Student: A phenylalanine stands out on one helix of our target, bacterial large ribosomal subunit protein uL22. How does the binder meet it?

Target: METKAVAKYIRISPRKARRAVDMIRGRQVEDALTILKFSPLGAARPVAKVVASAAANAEKNLHIKPESLYVSEAFANEGPTLKRFRPRAYGRASRINKRTSHITVVVAEREEG

Starting 68-residue minibinder: SNEEEAEEILEDLEEMEEDFEEPVEYYKEQYEEASPKDKELVLSSYNIMVKVYEKEYKELMEELEEVQ

Computed backbone of the complex, before any changes:
């Protein structure tokens, strides 16, 4: 049984967000949250929130204990790029291209072993 | 074009190398300040981050080879 959570329009580039999700893919939820807690990556907090949301959904809706959950899938897709909406004076461009990401985390129940 | 693609990959490699420096210093400070129990967790998190950066570097180098 699997449950997912998605955070859309996170103002972090997909490459940087992928670094954070790659740290936790395949890990037990408790371990994933600990890894992200100590991580300085800018995407660590948004990814941790998505992991916690997926785990809370599994606990609330499927009655699965959090210690039985692991990250079965984790990925970041490209969202819209925030572009300049008006020219600066004299046609000069500015730093206004901000990439965004959609972060998805899927948690699944581990089999007892 | 292949030339434009290669330039983008080289820029990504440069950015990745620059992005790696600050996290390393952060983990060093966390490790020095952490309790004995947390030192193991900090080190574990650091080693995982290093592996993620190594994977990204390898993937970018493979992409560069395909374009050249």
């Amino acid at each position: 049984m699997e449950t997912k959570a998605v955070a859309k329009y996170i103002r972090i580039s997909p490459r940087k967000a992928r670094r954070a999700v790659d740290m936790i893919r395949g890990r037990q939820v408790e371990d994933a949250l600990t890894i992200l807690k100590f991580s300085p990556l800018g995407a660590a907090r948004p990814v941790a929130k998505v992991v916690a949301s997926a785990a809370a959904n599994a606990e609330k809706n499927l009655h699965i204990k959090p210690e039985s959950l692991y990250v079965s899938e984790a990925f970041a897709n490209e969202g819209p790029t925030l572009k300049r909406f008006r020219p600066r004076a004299y046609g000069r461009a500015s730093r206004i291209n901000k990439r965004t990401s959609h972060i998805t985390v899927v948690v699944a129940e581990r089999e007892e072993g | 074009s292949n030339e434009e693609e290669a330039e983008e990959i080289l820029e990504d490699l440069e950015e990745m190398e620059e992005d790696f420096e600050e996290p390393v210093e952060y983990y060093k400070e966390q490790y020095e300040e952490a309790s004995p129990k947390d030192k193991e967790l900090v080190l574990s998190s650091y080693n995982i981050m290093v592996k993620v950066y190594e994977k990204e570097y390898k993937e970018l180098m493979e992409e560069l080879e395909e374009v050249q």

Tutor: Both binder helices gather around that residue, the target's F38, while acidic binder side chains face the target's R15, K16 and R19. Every structure and outcome here is a model's informed guess, computed rather than measured.

Student: Each round edits the running best and is compared with it. What happens to predicted binding with Y to F at position 26 and E to D at position 59?

Tutor: It likely drops sharply. Y26, on the binder's first helix, rests against the target's P40, while E59, on the second, has no lasting contact. The variant cannot be placed reliably, and neither substitution can be blamed alone.

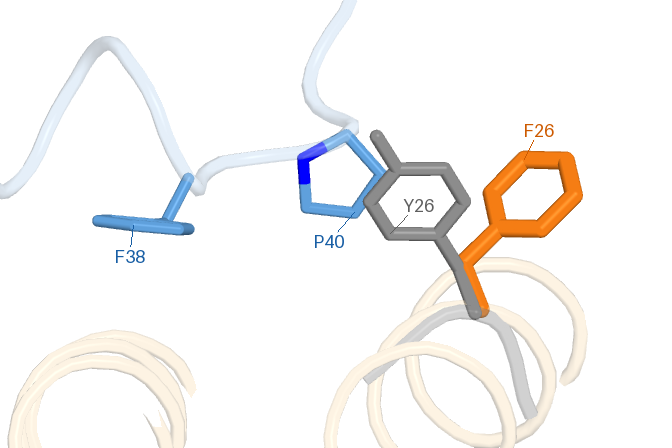
Y to F at position 26 near target F38 and P40, with the old side chain gray, the new one orange and target residues blue. Throughout, dashed lines are the polar contacts of just the one model drawn; the text counts only contacts that most of the models share.

Student: Good or bad for predicted binding: D to I at position 19 with Y to F at position 27?

Tutor: Very bad, with no trustworthy complex. On the first helix, D19 forms a salt bridge with the target's R19, and Y27 lies against its F38, S39 and P40. Losing the charge, the hydroxyl or both may be responsible.

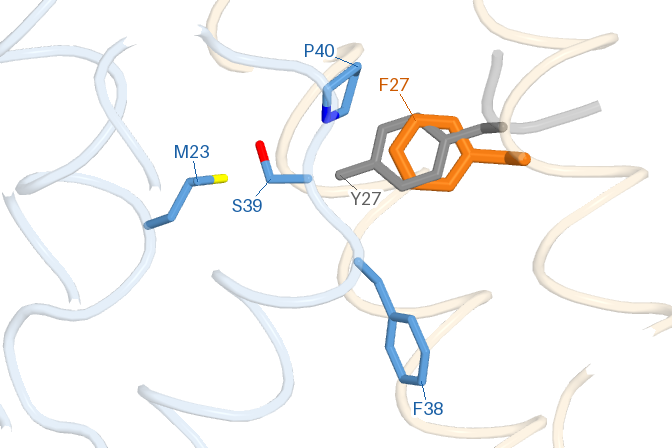
Y to F at position 27 beside target M23, F38, S39 and P40.

Student: How would you classify Q to F at position 30?

Tutor: Strongly affinity-reducing in the prediction. The binder's Q30 only grazes the target's F38. Neighboring rings can stack, but this variant finds no dependable fit, perhaps because the ring is too bulky there.

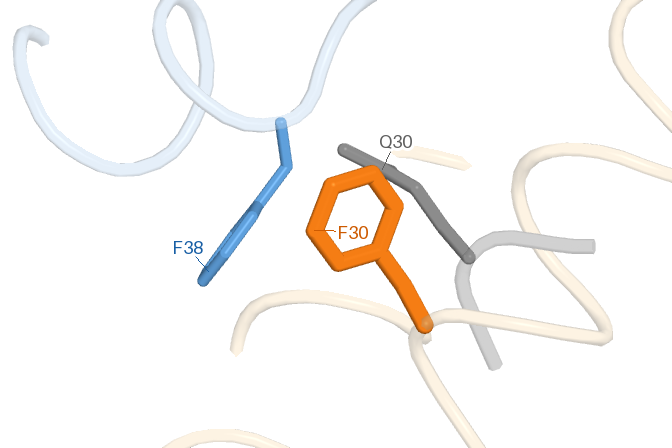
Q to F at position 30 near target F38.

Student: True or false: Y to W at position 26 with Q to A at position 30 would boost predicted affinity.

Tutor: False; it falls steeply. W26 keeps the target's P40 and reaches F38, whose backbone gains hydrogen bonds from the binder's Y27 and S45. But A30 loses touch with the target, and the binder's E56 stops leaning on target R15. The contacts gained leave so large a loss unexplained.

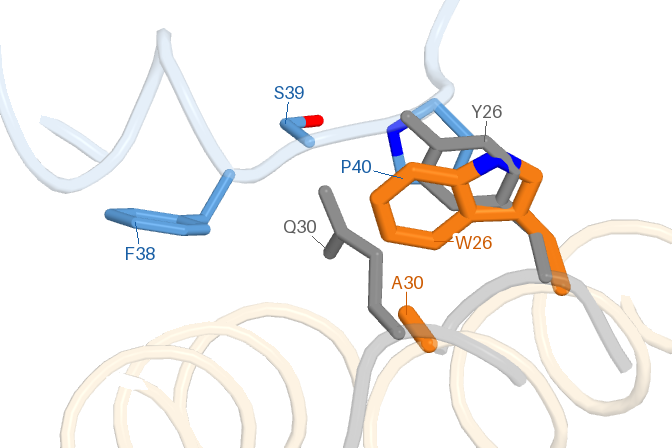
Y to W at position 26 and Q to A at position 30 near target F38, S39 and P40.

Student: Does L to T at position 41 with V to I at position 52 weaken or strengthen the modelled association?

Tutor: It weakens it greatly, leaving the placement uncertain. On the second helix, L41 touches the target's T34 and F38, and V52 nestles among its R19, D22 and M23. Threonine may reach too little, or isoleucine may crowd its neighbors.

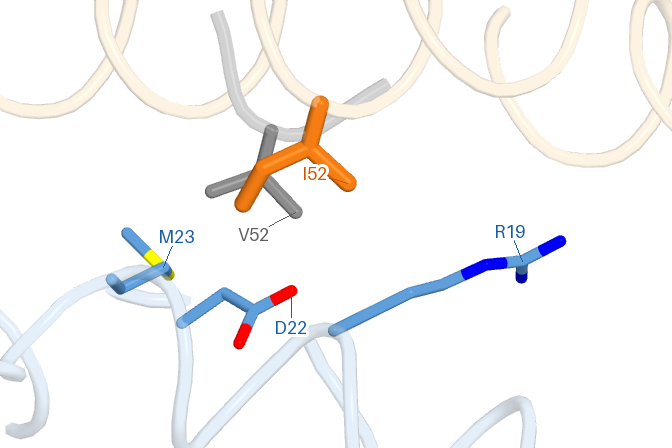
V to I at position 52 among target R19, D22 and M23.

Student: How would binding shift with Y to Q at position 53 and E to D at position 59?

Tutor: It is predicted to weaken greatly, with no reliable complex. The binder's Y53 lies against the target's R19, and aromatic rings suit arginine's flat, charged end. Losing the ring is a plausible cause, but D59 also appears in the first round's loss, so it cannot be cleared.

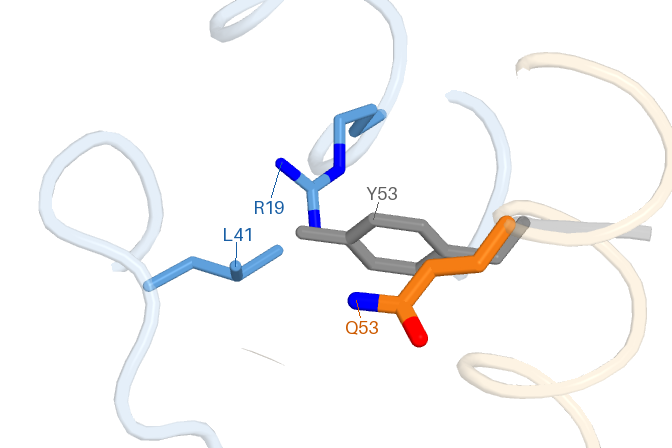
Y to Q at position 53 near target R19 and L41.

Student: What happens with K to R at position 55 and E to D at position 56?

Tutor: Predicted binding goes far down. The binder's K55 sits near the like-charged target R25, whereas R55 pairs with target D22. However, E56 bridges to the target's R15 and R19, and the shorter D56 keeps only the R19 bridge. The binder's D19 also loses R19, so the new pairing may cost more than it brings.

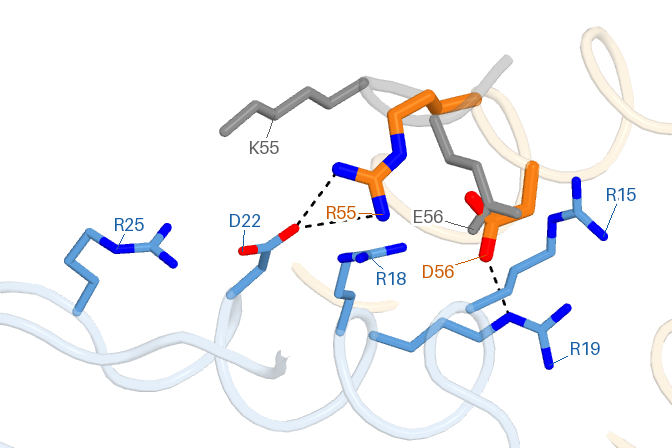
E to D at position 56 and K to R at position 55 near target R15, R18, R19, D22 and R25.

Student: Good or bad: E to K at position 14?

Tutor: Neither, by the prediction. Neither side chain at this first-helix position keeps contact with the target, which probably explains the tolerance. The binder's E15 loses its salt bridge to target K16 at no evident cost. The starting design remains the running best.

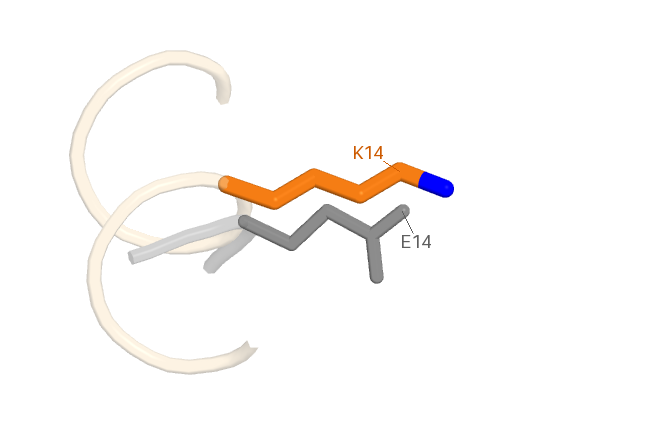
E to K at position 14, with no target residue close enough to draw.

Student: Classify V to S at position 42 with E to D at position 56.

Tutor: Predicted to be strongly affinity-reducing, without a credible binding position. The binder's V42 touches the target's F38, and serine offers that ring less nonpolar surface. The acid facing target R15 and R19 is also shortened again, so either could matter.

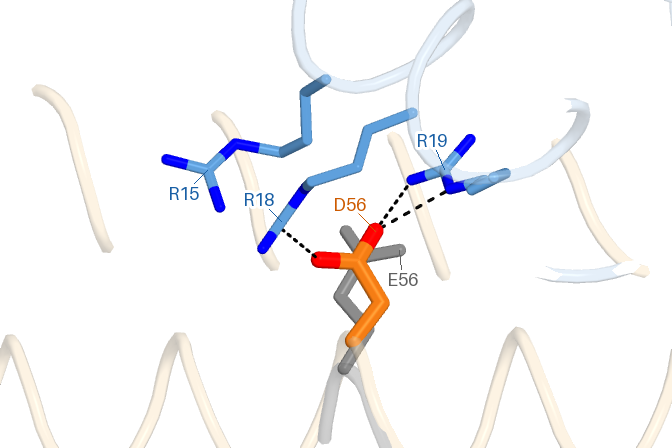
E to D at position 56 near target R15, R18 and R19.

Student: True or false: D to N at position 12 with K to A at position 37 would raise affinity.

Tutor: True, predicted affinity goes up. The binder's N12 still touches the target's R15 but gives up the salt bridge made by D12. Position 37, on the second helix, has no lasting contact either way. Alanine may steady that helix, but the contacts don't explain the gain. Both substitutions enter the running best.

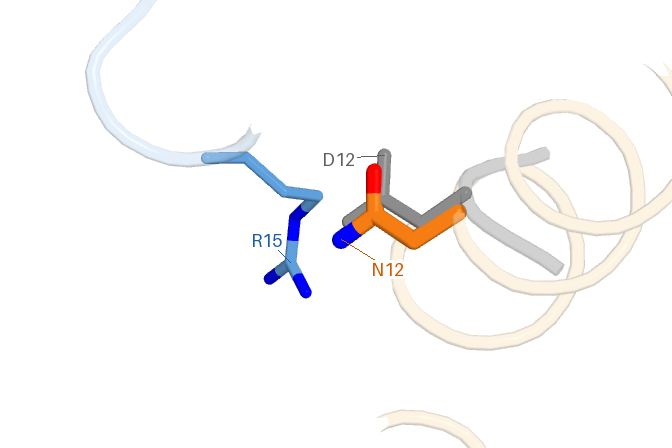
D to N at position 12 beside target R15.

Student: Does E to D at position 15 with S to A at position 45 weaken or strengthen the association?

Tutor: It weakens it greatly in the model, and the placement becomes unreliable. The binder's E15 now only brushes target K16, while S45 hydrogen-bonds to the backbone of target I35. Alanine lacks the hydroxyl, making it the likelier, though unproven, cause.

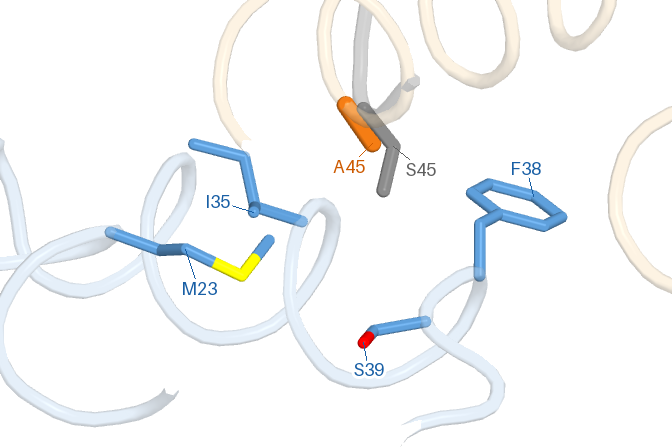
S to A at position 45 near target M23, I35, F38 and S39.

Student: How would binding shift with D to Y at position 19?

Tutor: It would probably weaken greatly, as no convincing complex emerges. This lone substitution removes the acid paired with the target's R19. Together with the earlier isoleucine variant, it suggests that a larger, uncharged side chain is a poor stand-in.

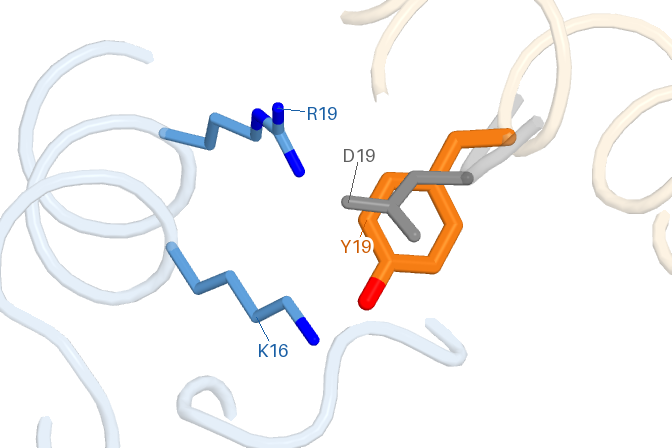
D to Y at position 19, laid onto the earlier design's pose near target K16 and R19.

Student: What happens with Y to R at position 27 and S to T at position 45?

Tutor: Predicted binding falls steeply, with no settled placement. Arginine replaces the ring lying against the target's F38, S39 and P40 and brings positive charge toward a basic site. Threonine keeps a hydroxyl, but its methyl might hinder the bond to target I35. Their effects cannot be separated.

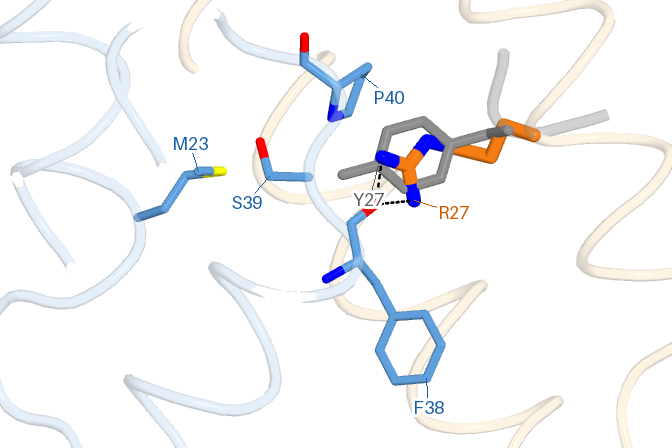
Y to R at position 27 beside target M23, F38, S39 and P40.

Student: Good or bad: V to I at position 42?

Tutor: Good, according to the prediction. Both side chains touch the target's F38, and isoleucine's extra carbon probably fills the space better. The binder's Q30 trades its packing against F38 for a hydrogen bond to that residue's backbone, while E56 loses its packing against target R15. I42 is carried forward.

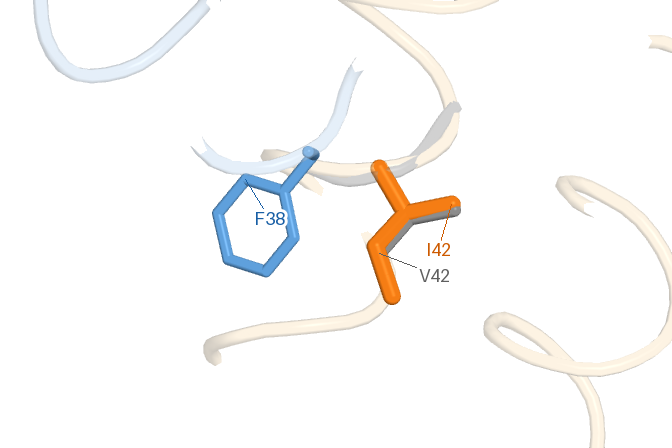
V to I at position 42 against target F38.

Student: Classify P to D at position 23 with L to K at position 41.

Tutor: Affinity-enhancing in the model. The binder's P23 touches the target's L41, whereas D23 touches its P40. The binder's K41 keeps target T34 and F38, presumably through its hydrocarbon stem. Binder E15 bridges to target K16 again and Q30 regains packing against F38, though N12 leaves R15. Removing a proline may relax the first helix, but the credit is shared, and both substitutions are kept.

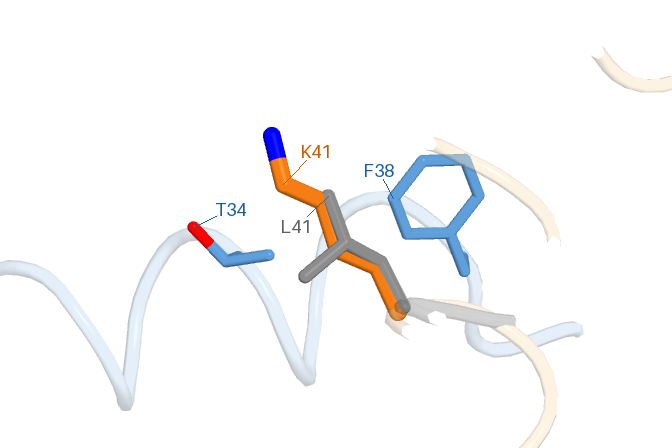
L to K at position 41 beside target T34 and F38.

Student: True or false: V to D at position 52 would boost affinity.

Tutor: False; predicted affinity drops sharply, and the complex is uncertain. The binder's V52 fits among the target's R19, D22 and M23. Despite the nearby arginine, aspartate probably pays for being partly buried beside methionine and another acid.

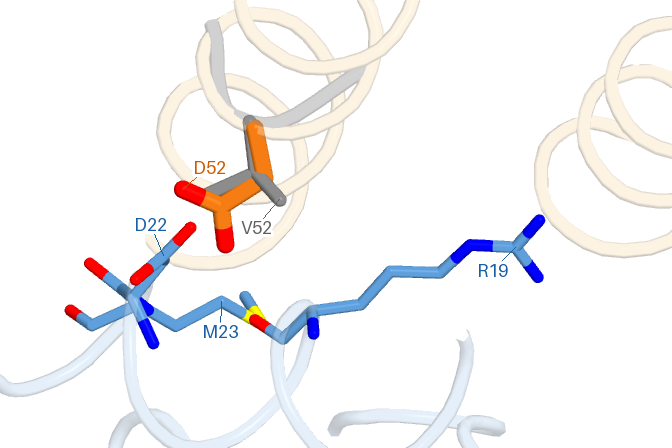
V to D at position 52, laid onto the earlier design's pose among target R19, D22 and M23.

Student: Does K to M at position 41 with E to Y at position 63 weaken or strengthen the association?

Tutor: It weakens the predicted association greatly. M41 still touches the target's T34 and F38, while Y63, late in the second helix, loses the faint contact of E63 with target R15. The binder's Q30 also loses its hydrogen bond and packing with F38, which may matter, though which substitution causes that is unclear.

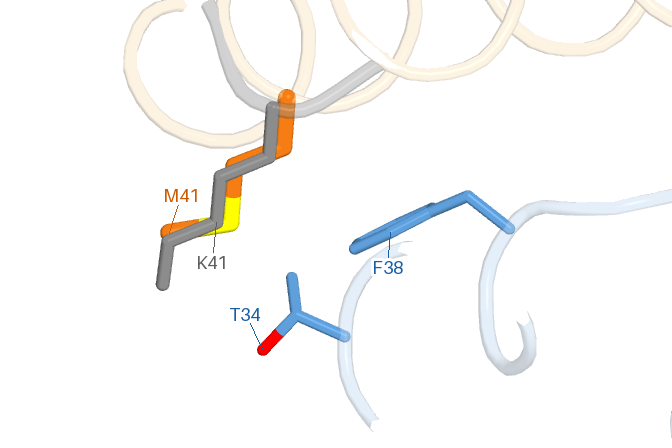
K to M at position 41 beside target T34 and F38.

Student: How would binding shift with M to W at position 49?

Tutor: It is expected to weaken greatly, with no dependable fit. The binder's M49 only skims the target's M23, but a light contact need not mean spare room. A large, rigid ring probably cannot settle where flexible methionine does.

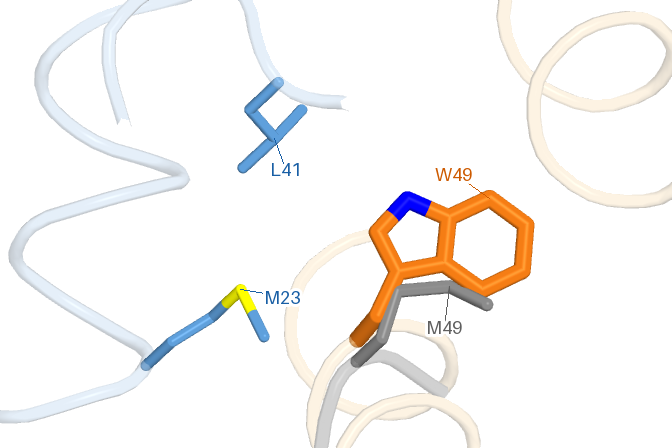
M to W at position 49 near target M23 and L41.

Student: What happens with D to V at position 38 and Y to D at position 53?

Tutor: Predicted binding goes down. The binder's V38 touches the target's F38, as D38 does. D53 replaces ring contact with a salt bridge to target R19, and binder D23 gains one too, but D19 loses its own and Q30 stops packing against F38. The acids may simply compete for that arginine.

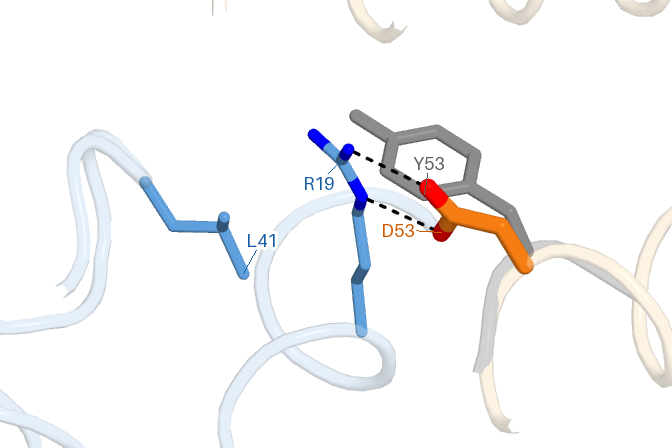
Y to D at position 53 near target R19 and L41.

Student: Which design comes out best overall?

Tutor: The one carrying N12, D23, A37, K41 and I42, predicted to bind far better than the start, with a confidently modelled interface.

Final design: SNEEEAEEILENLEEMEEDFEEDVEYYKEQYEEASPADKEKILSSYNIMVKVYEKEYKELMEELEEVQ

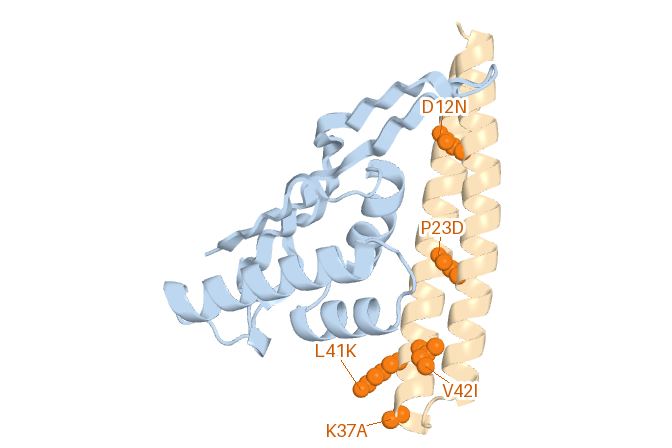
The whole final complex, with the target pale blue, the binder pale orange and side chains that differ from the start as orange spheres.

Student: So what does this target want from a binder?

Tutor: The predictions favor a snug collar around the target's F38: isoleucine at binder position 42, glutamine at 30 bonding to the backbone, and a long side chain such as lysine at 41. They also favor tyrosines at 26 and 27 against target P40, aspartate at 23 and serine at 45 bonding to target I35, though those preferences rest on paired substitutions.

Near the target's M23, the favored binder residues are nonpolar and modest in size: I48, which is never varied, M49 and V52. Around target R19, the predictions favor the binder's D19, with Y53 and the longer acid E56 alongside.

They disfavor bulky rings at binder positions 19, 30 and 49, and an acid at 52. A new salt bridge is no guarantee of better predicted binding, especially when it displaces an existing one.